# Changes to a nanobody directed at an Arthrobacter YdhG-like protein

Target, a YdhG-like domain-containing protein from Arthrobacter: MHPLDAATGSSPTEELIGSLDRPEQQADSRALIGLFEGVSGQEATLWTGKIVGFGLYHYRYESGHEGDAPPLGFSPRKGKFALYGLLNHPEAERLLERLGKHRRGVSCLYVNRLSDVDLDVLSELARRGYAHTMEHDHRP

Starting nanobody, numbered sequentially along the chain: QLQLVESGGGLVQAGGSMRLSCAASGTIIDFVMGWHRQAPGKQRELVAKIRGDRTTYDDSVKGRFTISRDNTKNTVYLQMNSLKVEDTAVYYCAAGHLTGFGPEYWGQGTQVTVSS

The two are predicted to dock like this:
């Protein structure tokens, strides 16, 4: 996956958010940007697959596959958000017990609205996930 | 596209044991692998997952279930001991990329029925 070039006249991230048809999802997207920029220290960047990412790491797996990915991100979906990079650390399961309403994929987290979750717990999941990925998975 | 096929389900007496297997159509080394289950009338929930050597279990199965993987055979296992009637469900094998991004892959499921 790869970051996208900046669009002329506006950022690709702002274009994605503006294209969402529900105002509450636009508002939640902007809140997620603020929260994830705060915990990562990285500006939001739109990646392929409609993923708003924060930061960049280079992975190199045992298979020999390598590439770049954001250590933290989200993708607005119909009626929900897919949240990425929150579960890759030892405390994730304990924090999820306190998060509020969510559903689990295999490696990602789904949340319908930010009002469904404790934002301090979400922030801690993101902070730990970002740090753990950068410390353990980044292979510059 | 990674294809996942579960096997090993069936009927088992409470207190018994059963081992589920999940055969993948390709290499699983780059994936987080997991088992989820769906009991009648309930939402599908995580049972166990394995990322590299790190395992995670739902509290309801800790100490009774063990997830493991054999990367050379592209197979994931769920050893289920001390089975209870409430473990009755369809069990699904699942895979997600280590980056967390991209598609997730799911098997068709295998029924586990625990009788009292």
């Amino acid at each position: 996956m790869h970051p996208l070039d900046a669009a002329t006249g506006s950022s690709p991230t702002e274009e994605l958010i503006g294209s969402l048809d529900r105002p509450e999802q636009q508002a939640d997207s902007r809140a997620l940007i603020g929260l994830f920029e705060g915990v990562s220290g990285q500006e939001a960047t739109l990646w392929t697959g409609k993923i708003v990412g924060f930061g960049l790491y280079h992975y190199r797996y045992e298979s020999g596959h390598e590439g770049d990915a954001p250590p933290l991100g989200f993708s607005p979906r119909k009626g929900k958000f897919a949240l990425y990079g929150l579960l890759n650390h030892p405390e994730a399961e304990r924090l999820l017990e306190r998060l509020g309403k969510h559903r689990r994929g295999v490696s990602c987290l789904y949340v319908n609205r930010l009002s469904d979750v404790d934002l301090d717990v979400l922030s801690e999941l993101a902070r730990r996930g970002y740090a753990h990925t950068m410390e353990h998975d980044h292979r510059p | 596209q990674l294809q996942l096929v579960e096997s090993g389900g069936g009927l088992v007496q409470a207190g018994g044991s059963m081992r589920l297997s999940c055969a993948a159509s390709g290499t699983i080394i780059d994936f987080v692998m997991g088992w989820h289950r769906q009991a009648p009338g309930k939402q599908r929930e995580l049972v166990a997952k394995i990322r590299g050597d790190r395992t995670t279990y739902d509290d309801s199965v800790k100490g009774r279930f063990t997830i493991s993987r054999d990367n050379t055979k592209n197979t994931v296992y769920l050893q289920m001991n001390s089975l209870k009637v409430e473990d009755t469900a369809v069990y699904y094998c699942a895979a997600g990329h280590l980056t967390g991004f991209g598609p997730e892959y799911w098997g068709q499921g295998t029924q586990v029925t625990v009788s009292s």

All structures and binding outcomes here are computed predictions, not measurements.

1. The binder changes are Leu98 to Ser and Glu104 to Ile, both in CDR3. Leu98 rests against target Tyr61, while Glu104 hydrogen-bonds to the backbone of target Val106 and Ser107. Modelled in complex with the target, this variant is seemingly a far weaker binder than the starting design, which remains the template. The pose shifts, and both new residues only graze the target. Isoleucine's side chain cannot accept hydrogen bonds, and serine offers little nonpolar surface, so either could be responsible.

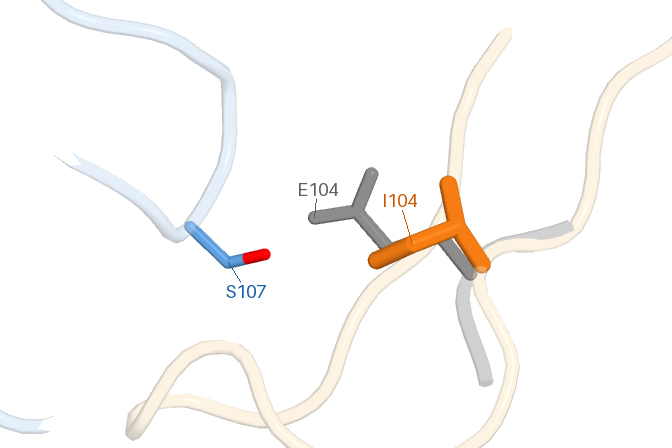
Glu104 to Ile near target Ser107, with the old binder overlaid on the new pose (old side chain gray, new orange, target blue). In every panel, a dashed line is a polar contact in that particular model; the discussion ignores those that don't recur across predictions.

2. Lys49 to Glu in CDR2 accompanies Leu98 to Pro. Lys49 lies near the similarly charged target Arg104, and Leu98 touches target Tyr61. This variant is predicted to be a much weaker binder than the template. No reliable pose emerges, so contacts cannot explain the result. Reversing the charge looks sensible, but proline may distort CDR3.

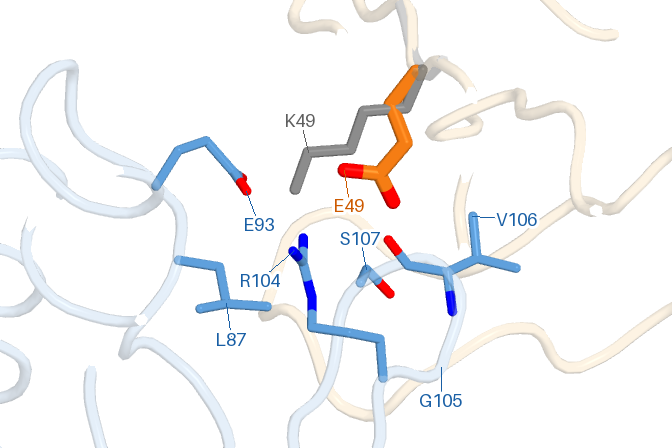
Lys49 to Glu, overlaid on the earlier pose, with target Glu93 and Arg104.

3. CDR3 receives Gly96 to Trp, His97 to Asn and Glu104 to Asp. Gly96 grazes target Val106 and Ser107, a segment to which His97 and Glu104 both hydrogen-bond. For this variant, predicted binding deteriorates sharply. The binder cannot be placed with confidence. Tryptophan may be too large for the space, and aspartate too short to reach the target backbone.

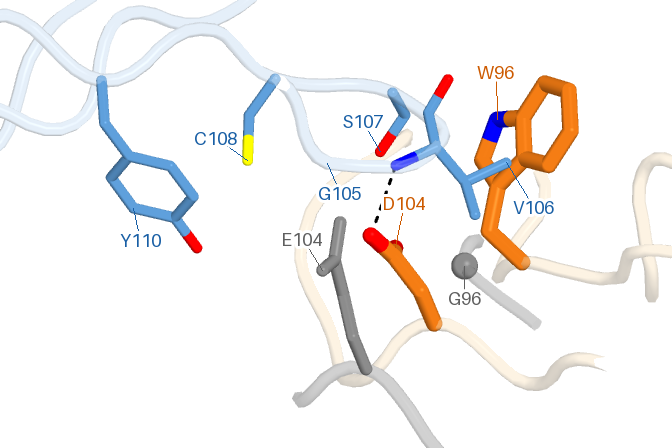
Glu104 to Asp and Gly96 to Trp, with target Gly105 through Cys108.

4. Val32 to Tyr in CDR1 is paired with Lys49 to Trp. Val32 sits against target Val106, and Lys49 near target Arg104. The modelled variant appears to bind far more weakly. Its pose is uncertain, so crowding by the aromatic rings is only a conjecture.

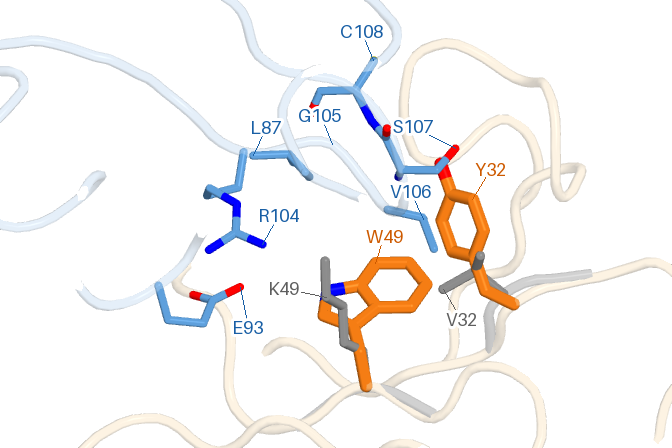
Lys49 to Trp and Val32 to Tyr, overlaid on the earlier pose, with target Arg104 and Val106.

5. The changes are Arg51 to Lys in CDR2, with Gly96 to Ala and Gly100 to Arg in CDR3. Arg51 hydrogen-bonds to target Asn88 and forms a salt bridge with target Asp137, while the glycines scarcely make contact. This variant is a stronger predicted binder and becomes the template. Lys51 has no steady partner, but Arg100 takes over the salt bridge, hydrogen-bonds to target Thr133 and lies against target Asn88 and Ser107. Ala96 meets target Val106. Both the added methyl group and the new polar contacts may contribute.

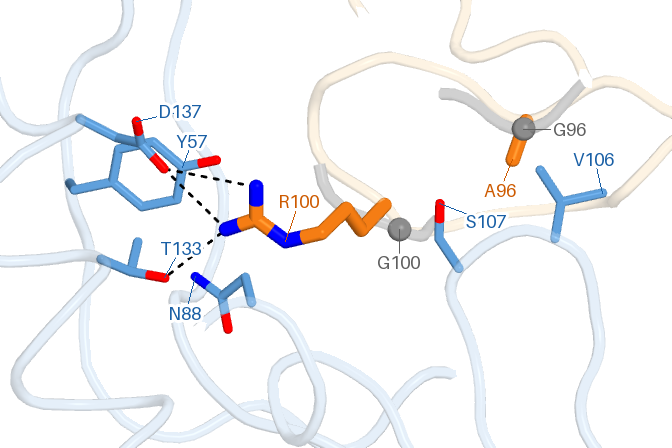
Gly100 to Arg and Gly96 to Ala, with target Asn88, Val106, Thr133 and Asp137.

6. Asp30 to Glu in CDR1 comes with Arg100 to Lys. Asp30 touches target Tyr61 and hydrogen-bonds to target Ser63 and His65, while Arg100 pairs with target Asp137. Binding is expected to deteriorate greatly. Glu30 keeps only target His65, Lys100 finds no lasting contact, and binder Thr99 loses its backbone hydrogen bond to target Tyr61. Both charges are conserved, which suggests that length and shape matter.

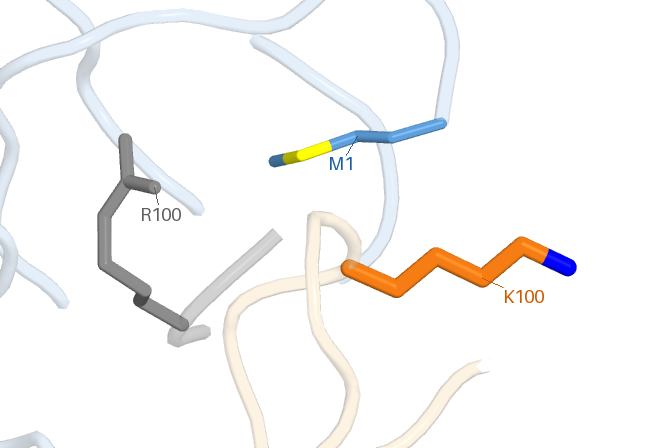
Arg100 to Lys, with target Met1 and the old binder overlaid on the new pose.

7. This variant combines Asp30 to Gly with two CDR3 changes, Thr99 to Leu and Phe101 to Met. Asp30 bonds to target Ser63 and His65, Thr99 contacts target Tyr59, Tyr61 and Ala69, and Phe101 covers a hydrophobic patch around target Pro70 and Tyr84. In the modelled complex, it is seemingly a weaker binder. Met101 retains most of the patch, but Gly30 loses the hydrogen bonds, and the backbone bond of Leu99 moves from target Tyr61 to Tyr57. A disturbed polar network is a plausible cause.

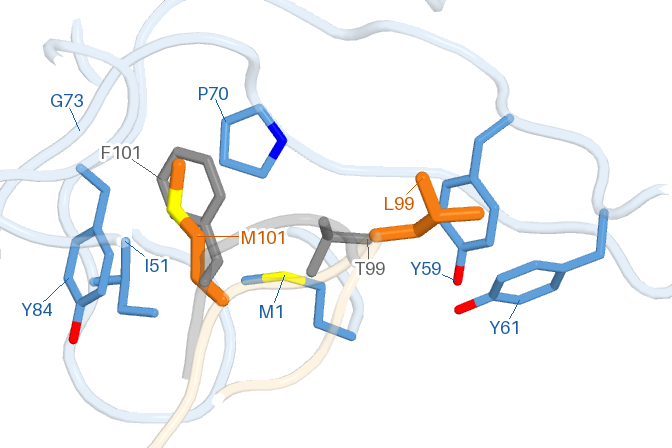
Phe101 to Met and Thr99 to Leu, with target Tyr59, Tyr61, Pro70 and Tyr84.

8. His97 to Gln and Pro103 to Lys both fall in CDR3. His97 now only brushes target Tyr59 and Tyr61, and Pro103 has no steady contact. The variant is computed to bind much more weakly than the template. Neither new residue engages the target, and binder Ile29, Thr99 and Phe101 lose some packing. Direct contacts explain little, though the proline may have supported the loop's shape.

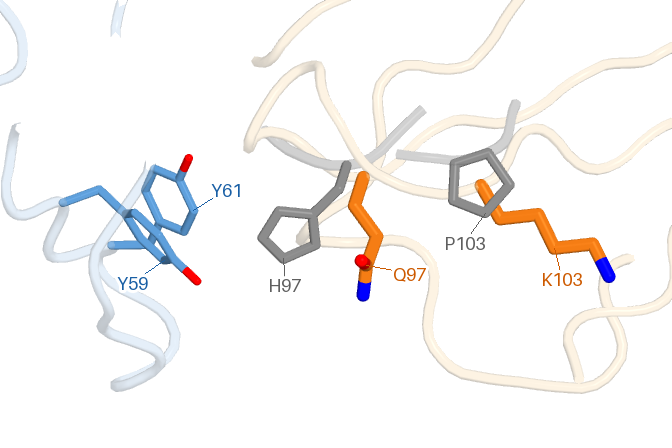
His97 to Gln and Pro103 to Lys, with target Tyr59 and Tyr61.

9. Neighbouring CDR3 residues change together: Arg100 to Ile, Phe101 to Leu and Gly102 to Pro. Arg100 bonds to target Thr133 and Asp137, Phe101 covers the hydrophobic patch, and Gly102 skims it. For this variant, predicted binding falls steeply. Ile100 keeps only target Ser107, Leu101 touches target Met1 and Ile51, and Pro102 meets target Ile51 and Tyr84. Proline may reshape the loop, but its effect cannot be separated from those of the other changes.

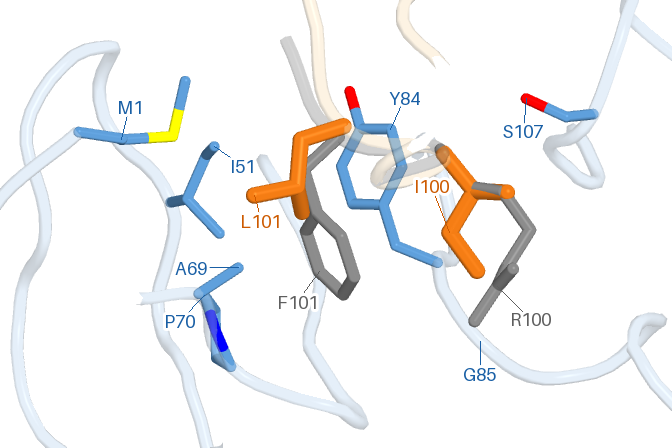
Phe101 to Leu and Arg100 to Ile, with target Ile51, Pro70, Tyr84 and Ser107.

10. Gly52 to Asp in CDR2 joins two reversions, Ala96 to Gly and Arg100 to Gly. Gly52 has no steady partner, Ala96 touches target Val106, and Arg100 pairs with target Asp137. Modelled with the target, the variant seemingly binds more strongly, and it becomes the template. Asp52 makes no lasting contact, and the glycines make little. Elsewhere, framework Leu46 reaches target Glu93 and Arg104, and binder Lys49 bonds to the backbone of target Leu87. The changed residues' own contacts do not explain the gain, but the binder may settle differently.

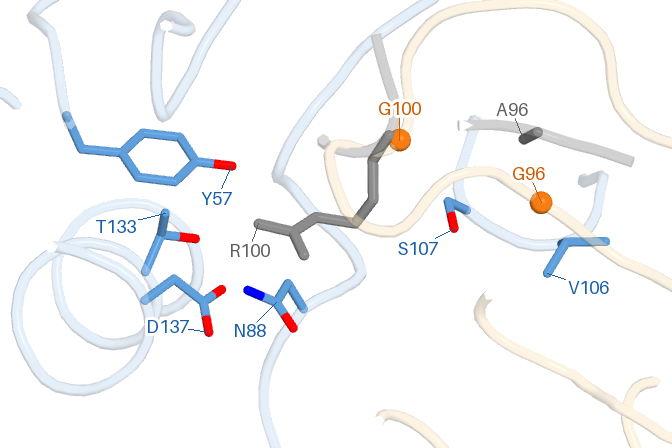
Arg100 to Gly and Ala96 to Gly, with target Asn88, Val106 and Asp137.

11. The changes are Gly96 to Ala and Phe101 to Leu. Gly96 grazes target Val106, and Phe101 contacts target Met1, Ile51, Pro70 and Tyr84. This variant is predicted to be a stronger binder than the template and replaces it. Ala96 again meets target Val106, while Leu101 keeps target Pro70 and Tyr84. Alanine plausibly fills a small gap, although neither change is isolated. The result also suggests that leucine alone does not account for variant 9.

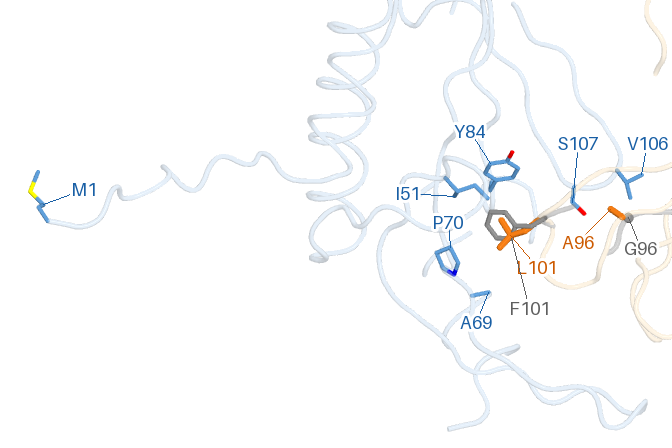
Phe101 to Leu and Gly96 to Ala, with target Pro70, Tyr84 and Val106.

12. Asp30 to Ser accompanies Thr99 to Ile. Asp30 bonds to target Ser63 and His65, while Thr99 touches target Tyr59 and Ala69 and shares a backbone hydrogen bond with target Tyr61. Binding is expected to worsen greatly. Ser30 has no steady contact, and Ile99 keeps only target Tyr59. As in variants 6 and 7, the original side chains probably fit this region better.

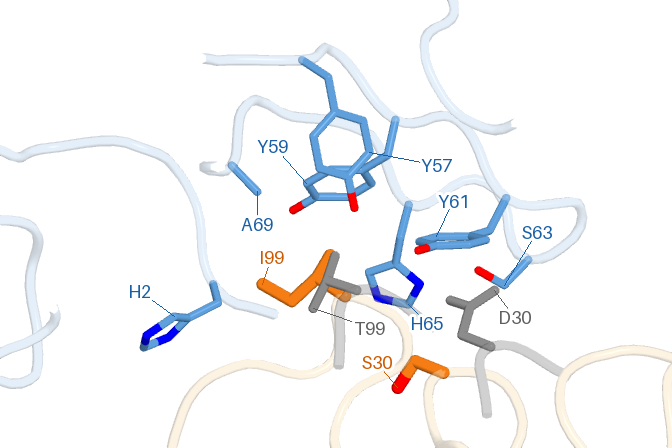
Thr99 to Ile and Asp30 to Ser, with target Tyr59, Tyr61, Ser63 and His65.

13. This variant carries Val32 to Tyr, Lys49 to Tyr and His97 to Leu. The old residues lie by target Val106, Arg104 and Tyr61, respectively. In the modelled complex, it seems a far weaker binder. Tyr32 rests on target Ser107, the other new residues make only glancing contact, and binder Glu104 loses its bonds to the backbone of target Ser107 and Cys108. The ring at position 32 may displace that glutamate.

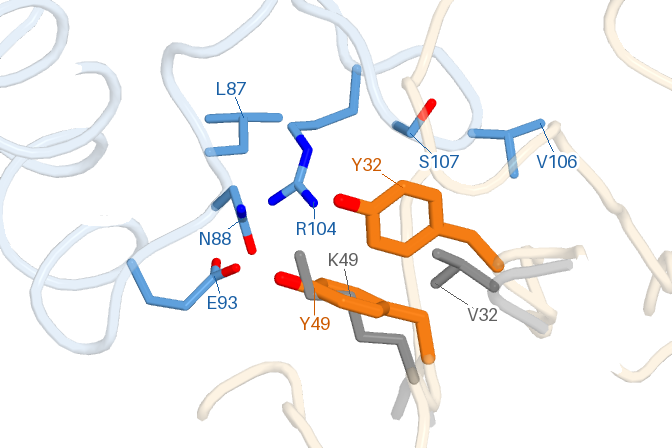
Lys49 to Tyr and Val32 to Tyr, with target Glu93, Arg104, Val106 and Ser107.

14. Val32 to Tyr is combined with Arg54 to Leu in CDR2. Val32 touches target Val106, and Arg54 hydrogen-bonds to target Asn88. The variant is a much weaker predicted binder than the template. Leu54 finds no partner, Tyr32 again meets target Ser107, and binder Glu104 loses the same backbone bonds. The repetition casts suspicion on Tyr32, though losing Arg54 may also matter.

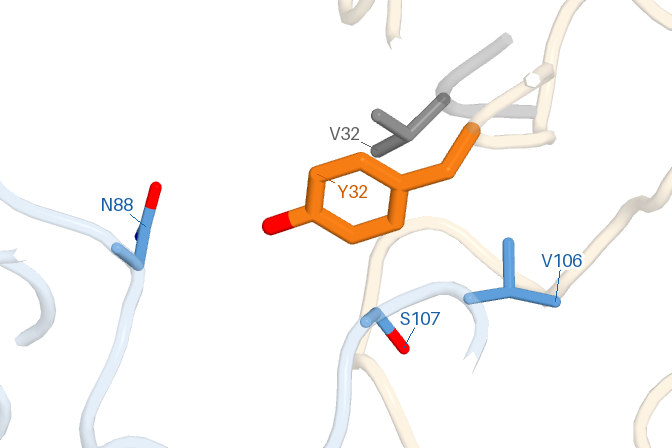
Val32 to Tyr, with target Asn88, Val106 and Ser107.

15. Leu98 to Arg comes with Leu101 to Phe. Leu98 rests on target Tyr61, and Leu101 on target Pro70 and Tyr84. For this variant, predicted binding deteriorates. Arg98 keeps the tyrosine contact and Phe101 covers more of the patch, but in CDR2, Lys51 loses the bonds it makes in the template to target Asn88 and Asp137, and Thr56 leaves target Glu93. Broader contact in one loop may come at another's expense.

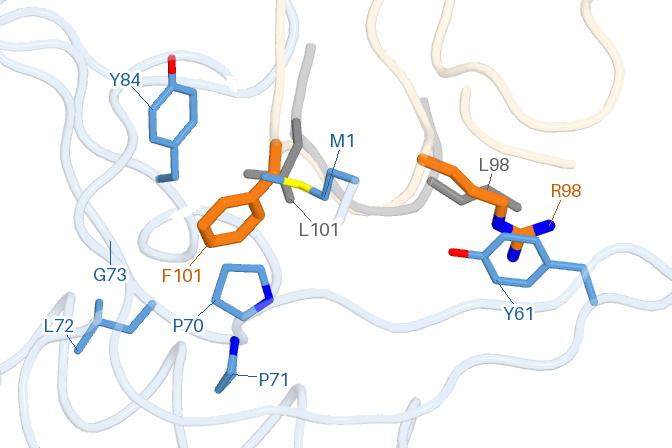
Leu101 to Phe and Leu98 to Arg, with target Tyr61, Pro70 and Tyr84.

The best design overall is variant 11, predicted to bind far more strongly than the start, with a confidently modelled interface. It carries Arg51 to Lys, Gly52 to Asp, Gly96 to Ala and Phe101 to Leu.

Final sequence: QLQLVESGGGLVQAGGSMRLSCAASGTIIDFVMGWHRQAPGKQRELVAKIKDDRTTYDDSVKGRFTISRDNTKNTVYLQMNSLKVEDTAVYYCAAAHLTGLGPEYWGQGTQVTVSS

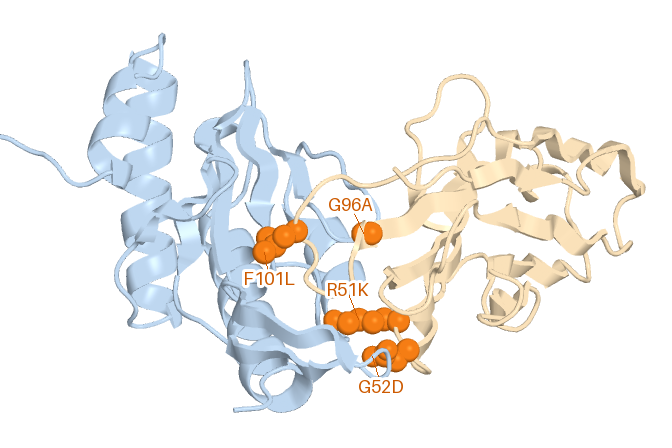
The whole final complex, with the target pale blue, the binder pale orange and side chains that differ from the start as orange spheres.

The predictions favor compact nonpolar side chains, Val32 and Ala96, against target Val106, with binder Glu104 hydrogen-bonding to the adjacent target backbone. Along target Tyr59 to His65, they favor the short carboxylate of Asp30, packing from His97 and Leu98, and the small polar Thr99. Leucine at binder position 101 suffices for target Pro70 and Tyr84, while the binder's basic Lys51 and Arg54 serve the polar site around target Asn88 and Asp137.

The predictions disfavor aromatic bulk at binder positions 32, 49 and 96, replacing Asp30 or Glu104, and adding or removing proline in CDR3. Because every variant combines changes, each preference remains an inference.